# Designing a minibinder for a gamma-glutamylcyclotransferase family protein

The target is a gamma-glutamylcyclotransferase family protein from Flavobacteriaceae.

Target sequence: MLMLDYLFVYGTLLKNFDSYMSKFLEKNAEFVSEGYFYGKLYEVSWYPGAVLSTNETEKVYGHIFKIKNEAKTFKILDDYEGIVETAEHPNEYTRVLIDAFLSNNTTIKSWVYVYNFKTTNLKRILSGNYLKQ

Starting binder sequence: HESIEDFTVRMRAIAEEYHNIAKKLPSLEAQLAVIEALRQKLDKEVKTSSQQKVVDNLVMKVFDALQ

In silico complex, binder last:
């Protein structure tokens, strides 16, 4: 049975961001690699959001983690991202599978939280890297 | 009739203002007082359970950003 327990983080969960939830992630996951996926990064507020892109020149950079006890850990992460399982309305973020490109030029399937509202009024972070804005 | 997306954007703008105030404060006690004030302000805007969940999530994200 193939378990999909990789998570790509690009925002406030980044390894060196030093928040409560980034510390939670460090205790419940193992750092795998730096990497990117094809997407666009936006400044949503004091936290960022990414959307997927089919334009291969548009990249979002971040860290890939291998999640321990993935069912329990993802439930906590989904709650932090505001994903409500029974919602009759769209959530601000959704968790989707993407191809993550690792620093060693390999590709793995990874979960990522993508922004689900309109981006027309949000400032684009052109670098695609939240730490290097 | 306000959509949940428009409600979220409006509440987020308020929460951002409070986050900016709280992050400049020197103590956890002062920061928590600002977060409590934010909670009370946003709770007054809530009319539905879906809206309450939005407010709860925003308050939690402010708290997380200050830790």
């Amino acid at each position: 049975m193939l378990m999909l327990d990789y998570l790509f983080v690009y925002g406030t969960l980044l390894k060196n961001f030093d928040s409560y939830m980034s510390k939670f992630l460090e205790k419940n996951a193992e750092f795998v690699s730096e990497g990117y996926f094809y997407g666009k990064l936006y400044e949503v507020s004091w936290y960022p959001g990414a959307v997927l892109s089919t334009n291969e020149t548009e990249k979002v950079y971040g860290h890939i983690f291998k999640i321990k006890n993935e069912a329990k850990t993802f439930k906590i992460l989904d709650d932090y991202e505001g994903i409500v399982e029974t919602a009759e309305h769209p959530n601000e973020y959704t968790r989707v599978l993407i191809d993550a490109f690792l620093s060693n030029n390999t590709t793995i399937k990874s979960w990522v939280y993508v922004y689900n509202f309109k981006t027309t009024n949000l400032k684009r972070i052109l670098s695609g890297n939240y730490l290097k804005q | 009739h306000e959509s949940i997306e428009d409600f979220t954007v409006r509440m987020r703008a308020i929460a951002e203002e409070y986050h900016n105030i709280a992050k400049k404060l020197p103590s956890l006690e002062a920061q928590l007082a600002v977060i409590e004030a934010l909670r009370q302000k946003l709770d007054k805007e809530v009319k539905t359970s879906s809206q309450q969940k939005v407010v709860d999530n925003l308050v939690m994200k402010v708290f997380d950003a200050l830790q």

Every structure and binding outcome described here is a computer prediction, not a measurement.

## Trial 1: E16G + K61E

With E16G + K61E, predicted binding is greatly reduced from that of the starting design, which remains the running best. In the binder's helix 1, E16 hydrogen-bonds to target S45 and rests against W46. In helix 3, K61 lies against target W46, Y47 and Y80. The variant has no reliable placement, so its contacts are unknown. Glycine may weaken the helix, and glutamate brings negative charge near target E81 and E92.

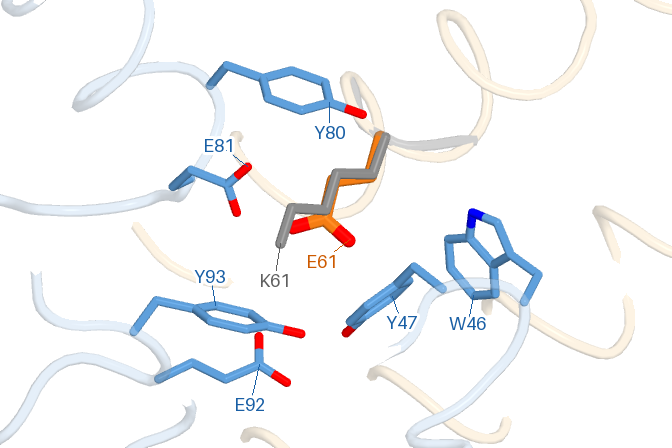
K61E, laid onto the earlier design's pose near target W46, Y47 and Y80, with the old side chain gray, the new one orange and target residues blue. In every panel, a dashed line is a polar contact in that particular model; the text counts only contacts that most of the models share.

## Trial 2: I4M + L58A

The calculation disfavors I4M + L58A. In helix 1, I4 touches target H89 and P90, while methionine keeps only H89. In helix 3, L58 only grazes target W46 and Y47, and alanine makes no lasting contact. Binder A65 gains W46, but K61 loses its packing and backbone hydrogen bond there, so leucine may help position its neighbors.

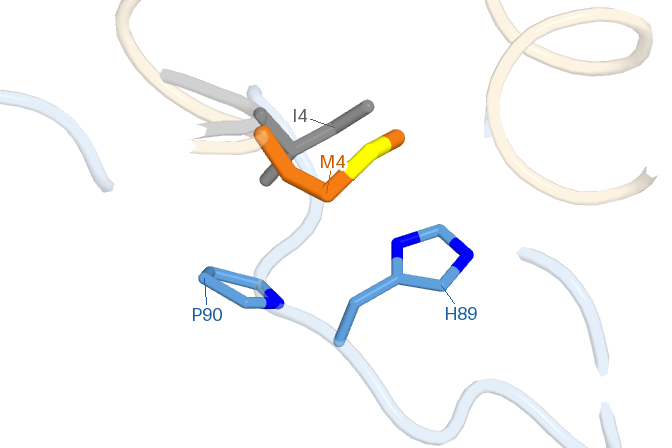
I4M beside target H89 and P90.

## Trial 3: E5W + V62M

E5W + V62M is predicted to be harmful. In helix 1, E5 rests on target F117, forms a salt bridge with K118 and hydrogen-bonds to the K118 backbone. Tryptophan covers P90 and F117 but gives up both polar links. Position 62, in helix 3, keeps its contact with target W46. Binder E16 also loses S45 and W46, and R12 loses Y47, suggesting a disturbance further along helix 1.

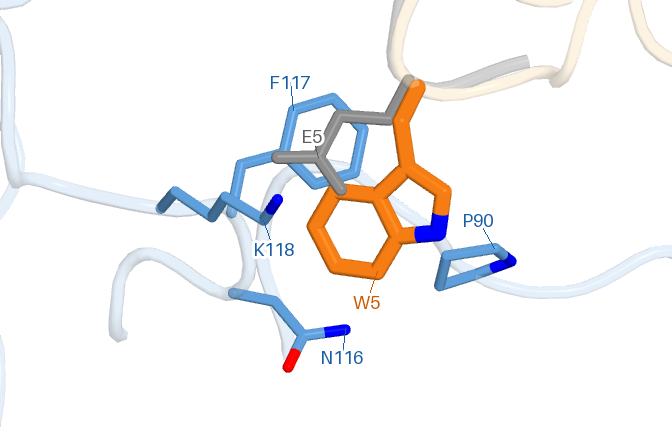
E5W among target P90, F117 and K118.

## Trial 4: E5Q + E16R

Predicted binding is reduced by E5Q + E16R. Glutamine, although nearly the shape of glutamate, loses both links to target K118 and simply lies against P90 and F117. Binder R16 keeps target W46 but drops the hydrogen bond to S45. A new contact between binder Q67 and target S19 apparently cannot make up for these losses.

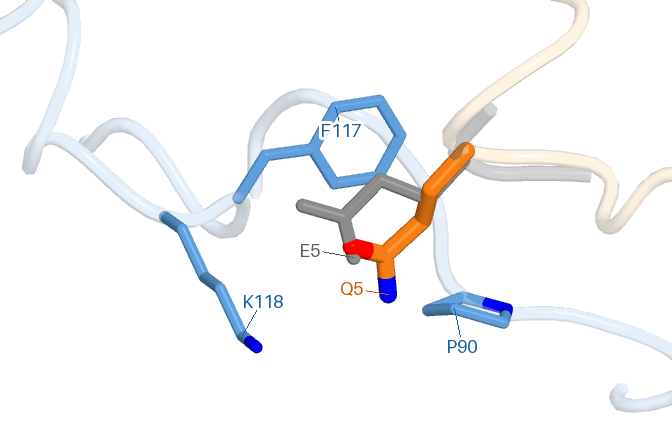
E5Q with target P90, F117 and K118.

## Trial 5: E5L + S50M

The calculation strongly disfavors E5L + S50M. Leucine keeps target F117 but cannot hydrogen-bond to K118 through its side chain. In helix 3, S50 only brushes target H89, whereas methionine settles against V84 and H89. Losing K118 may contribute, but the contacts do not explain so large a drop.

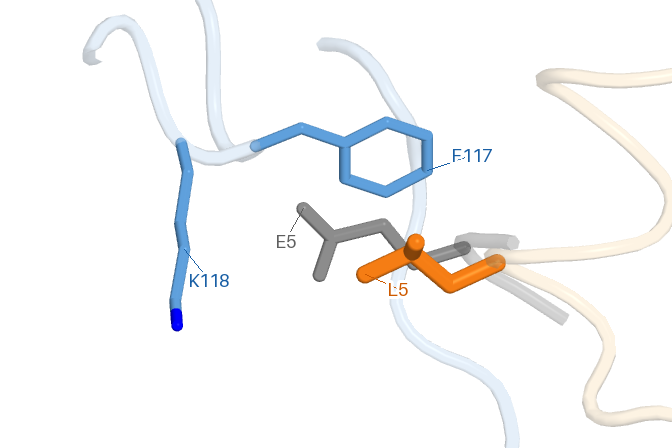
E5L next to target F117 and K118.

## Trial 6: E5W + H19W + D64V

E5W + H19W + D64V is predicted to be very harmful. Binder W5 again loses target K118, while position 19, in helix 1, stays against target W46. In helix 3, D64 touches target M21 and Y80 and hydrogen-bonds to Y80 and the backbone of Y20 and M21. Valine retains only the packing on Y80. Losing polar anchors on both helices plausibly accounts for the result.

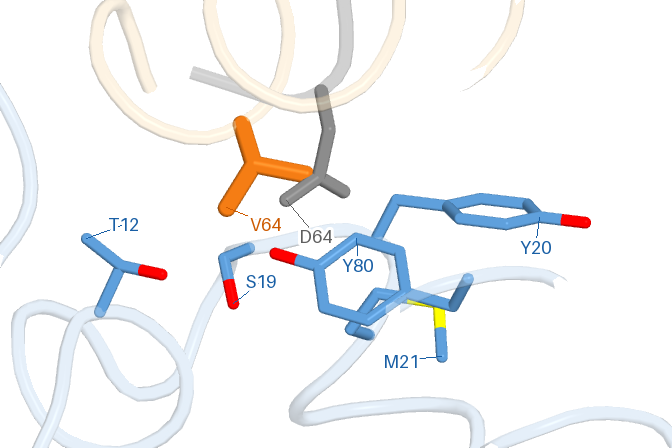
D64V near target Y20, M21 and Y80.

## Trial 7: R12H + K53R + K61A

Predicted binding is sharply reduced with R12H + K53R + K61A, and no dependable pose emerges. R12, in helix 1, normally lies along target V44, S45 and Y47, forms a salt bridge with E92 and hydrogen-bonds to Y115. Histidine is shorter and mostly uncharged, so it probably cannot do all this. In helix 3, alanine removes the long K61 side chain from the target's aromatic residues, while K53R keeps the charge at a position facing target V84.

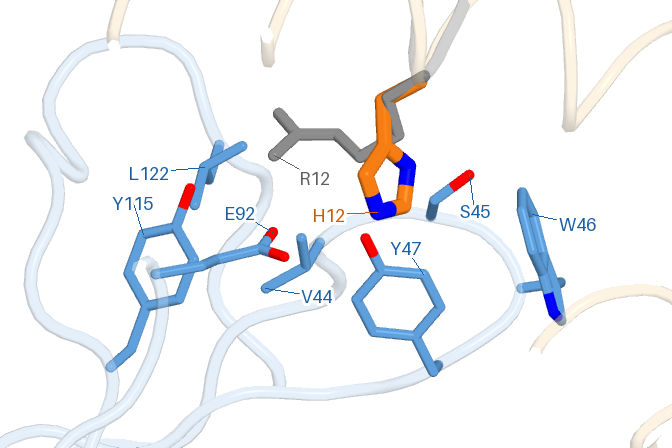
R12H, laid onto the earlier design's pose near target Y47, E92 and Y115.

## Trial 8: E5I + T8M + D64V

The combination E5I + T8M + D64V is heavily disfavored by the calculation. In helix 1, T8 rests on target F117, and methionine extends that contact to E92. However, binder I5 loses K118, V64 touches M21 and Y80 without hydrogen bonds, and R12 loses Y47. Nonpolar contact seems a poor replacement for these polar links.

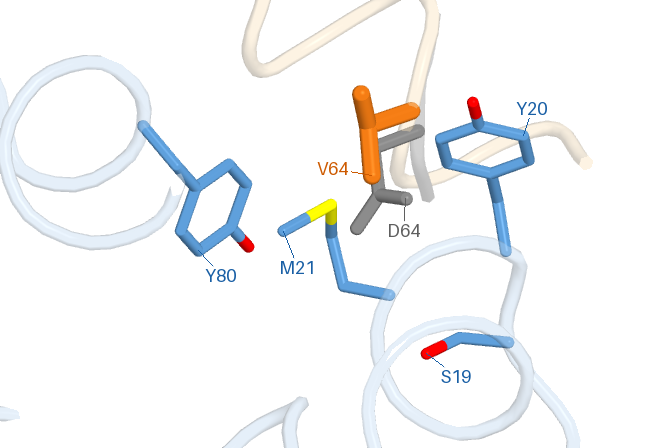
D64V with target S19, Y20, M21 and Y80.

## Trial 9: I4Y + K61R

I4Y + K61R improves predicted binding and becomes the running best. Binder Y4 keeps target H89 and exchanges P90 for F117. R61 retains packing on target W46 and Y47 and the backbone hydrogen bond to W46, gives up Y80, and adds a salt bridge with E81. Arginine's long, flat-tipped side chain suits a site that mixes aromatic rings with acids, although either edit could supply the gain.

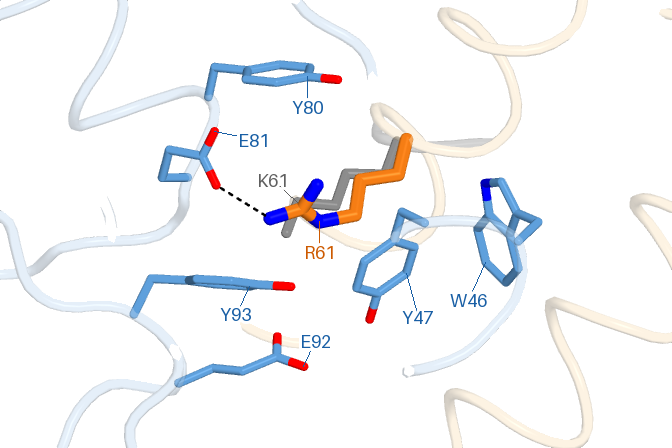
K61R among target W46, Y47, Y80, E81 and E92.

## Trial 10: R12K + R61G

With R12K + R61G, predicted binding falls far below the running best, and the binder finds no trustworthy pose. Lysine keeps the charge of R12 but lacks the broad head that links target E92 and Y115. Glycine removes the side chain that meets target W46, Y47 and E81, and may loosen helix 3. Either loss could be decisive.

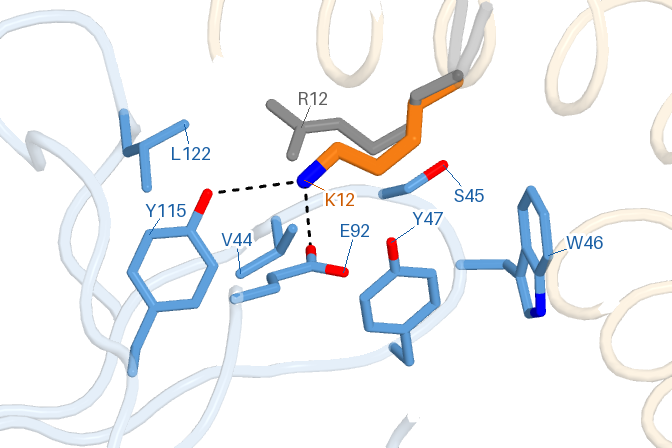
R12K near target Y47, E92 and Y115.

## Trial 11: H19Y + Q51R + L58F

The calculation favors H19Y + Q51R + L58F, so these edits join I4Y + K61R in the running best. In helix 3, Q51 has no persistent target contact, whereas arginine lies against target E88 and forms a salt bridge with it. Binder Y19 keeps target W46, and F58 only grazes W46, Y47 and E92.

Elsewhere, binder Y4 trades F117 for E88 and P90, V9 picks up F117, and hydrogen bonds from S50 to H89 and from the R61 backbone to W46 disappear. The new charge pair is a plausible source of the gain, but it is not tested alone.

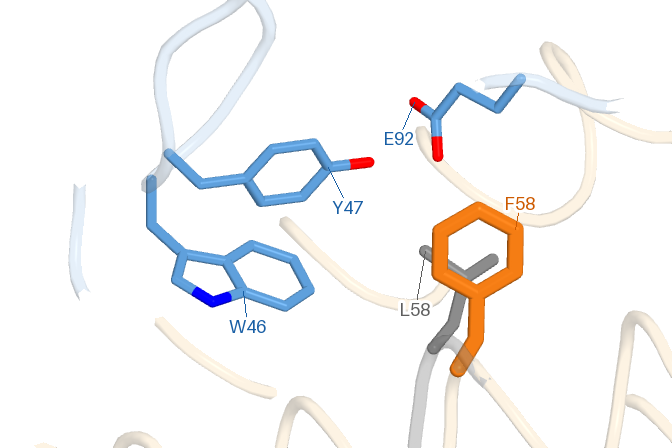
L58F beside target W46, Y47 and E92.

## Trial 12: T8M + T48K + D64V

T8M + T48K + D64V is predicted to be harmful. Binder M8 stays on target F117, and K48, in a loop, replaces threonine's hydrogen bond to target E88 with a salt bridge. V64 touches target Y20, M21 and Y80 but hydrogen-bonds to none, which may outweigh the added charge pair. Binder V9 also loses F117, and S50 loses T86 and E88.

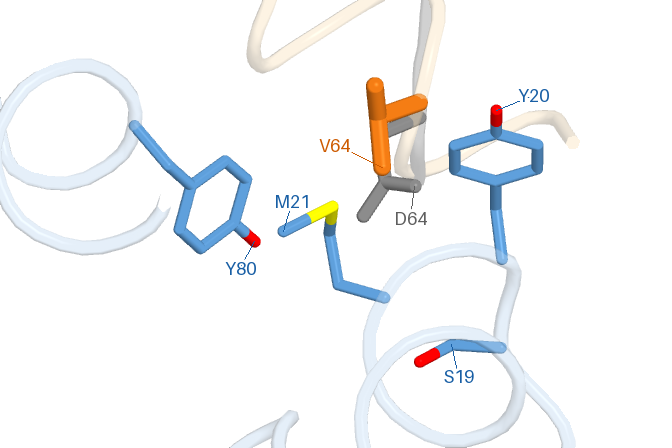
D64V facing target Y20, M21 and Y80.

## Trial 13: E5M + R12S + D64V

A large reduction in predicted binding follows E5M + R12S + D64V. Binder S12 makes one hydrogen bond to target Y47 in place of arginine's whole network. M5 loses the target K118 backbone, and V64 again lacks hydrogen bonds. Target Y47 gains binder F58 but loses R61. With three polar anchors changed, their individual costs cannot be separated.

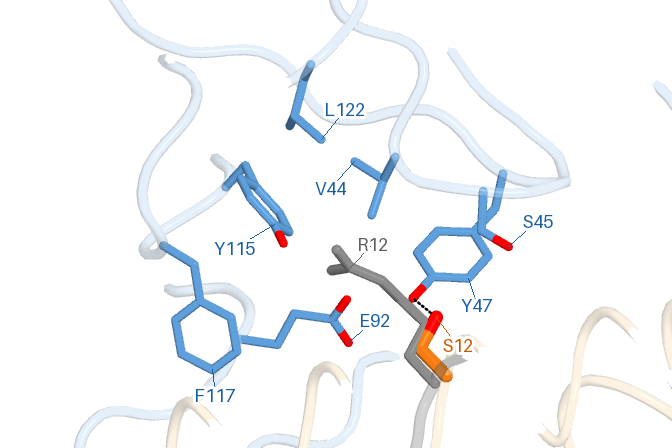
R12S with target V44, S45, Y47, E92 and Y115.

## Trial 14: T8V + K53L + D64P

The calculation disfavors T8V + K53L + D64P. Binder V8 and L53 preserve the contacts with target F117 and V84, respectively. P64 merely brushes target S19 and Y20, losing aspartate's hydrogen bonds, and proline may also distort the end of helix 3. Binder T48 loses its hydrogen bond to E88, and S50 leaves T86 and E88.

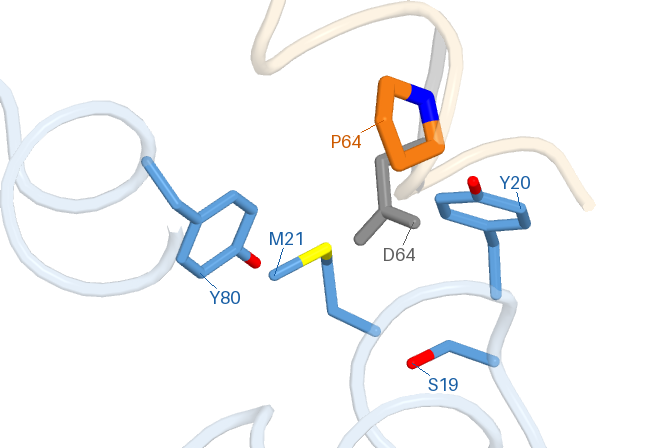
D64P near target S19, Y20, M21 and Y80.

## Trial 15: T8N + K53E + D64E

Predicted binding is essentially unchanged by T8N + K53E + D64E, and the edits are not carried forward. Binder N8 still meets target F117, and E53 still meets V84 despite the reversed charge. E64 touches target S19, M21 and Y80 and hydrogen-bonds to S19 and the M21 backbone. Binder Q67 adds contacts with S19 and Y20, while R51 loses its packing on E88. Unlike valine or proline, glutamate seems able to fill aspartate's role.

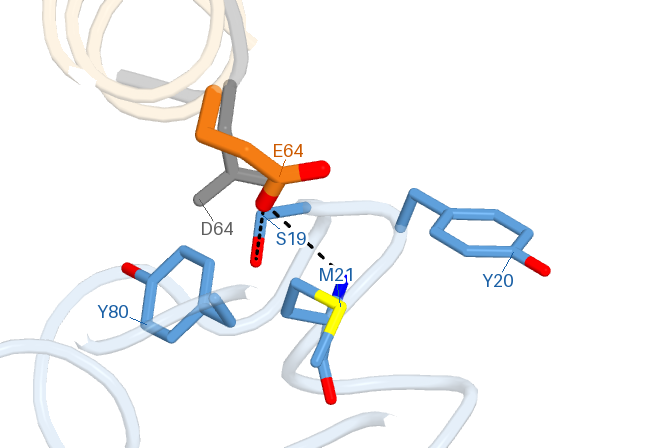
D64E alongside target S19, Y20, M21 and Y80.

## Trial 16: Y4V + A15D + N57R

Y4V + A15D + N57R reduces predicted binding. The smaller V4 keeps target H89 but loses E88 and P90. In helix 1, D15 replaces alanine's packing on target W46 with a hydrogen bond. In helix 3, N57 hydrogen-bonds to the backbone of target D79 and Y80; arginine shifts to that of Y80 and E81 and adds a salt bridge with E92.

Binder R12, R61 and D64 also gain contacts, but V9 loses F117 and E16 loses S45 and W46. The poorer fit along helix 1 may outweigh the additions.

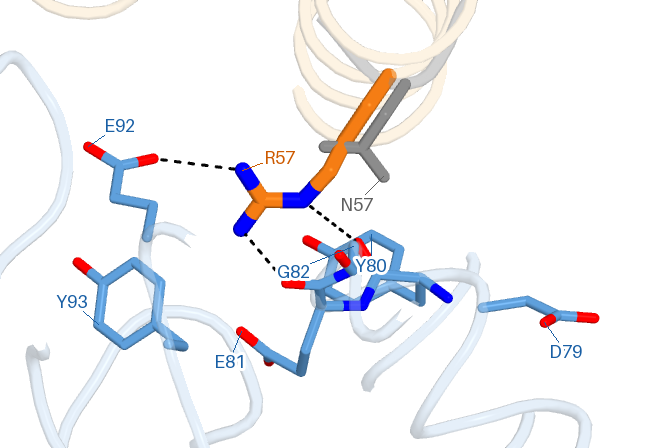
N57R among target D79, Y80, E81, G82 and E92.

## Trial 17: E16S + K53V + N57E

E16S + K53V + N57E is disfavored by the calculation. Binder S16 keeps target W46 but loses S45, and V53 stays on V84. E57 touches target G82 without asparagine's hydrogen bonds to D79 and Y80, probably because a carboxylate cannot donate to backbone carbonyls. Binder F58 and R61 gain contacts with Y47, A65 loses W46, and S50 takes over the E88 hydrogen bond from T48.

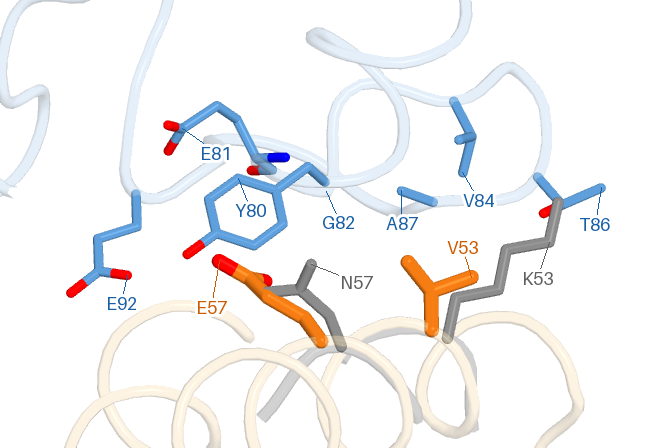
N57E + K53V near target Y80, E81, G82 and V84.

## What this target wants from a binder

The best design comes from trial 11 and carries I4Y + H19Y + Q51R + L58F + K61R. Its predicted binding is greatly improved over the start, and its interface is modelled with confidence.

Final binder sequence: HESYEDFTVRMRAIAEEYYNIAKKLPSLEAQLAVIEALRQKLDKEVKTSSRQKVVDNFVMRVFDALQ

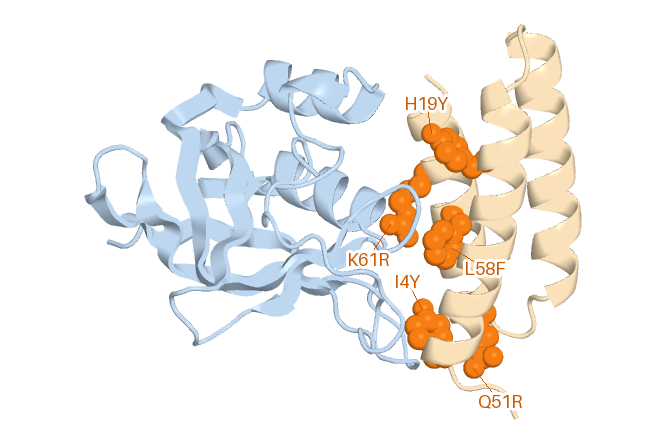
The final complex, with the target pale blue, the binder pale orange and side chains that differ from the start as orange spheres.

Because every trial combines edits, preferences at single positions are inferences. The predictions favor arginine at binder position 12, linking target Y47, E92 and Y115, and a long, positive side chain at 61. In the final model, R61 lies against target Y47 and Y80 and pairs with E92. Binder R51 adds a salt bridge to target E88.

The predictions also favor keeping the binder's other polar anchors: E5 for the target K118 backbone, E16 for S45, N57 for the D79 and Y80 backbone, and aspartate or glutamate at 64 for the region around Y20 and M21. Around them, binder A15, Y19, V62 and A65 cover target W46, M60 meets Y80, and Y4 rests on E88, H89 and P90. Aromatic side chains at 4, 19 and 58 accompany the gains, while positions 8 and 53 appear more tolerant.

The calculations argue against replacing R12, putting a small or acidic residue at 61, and trading the hydrogen bonds at 5 or 64 for nonpolar bulk.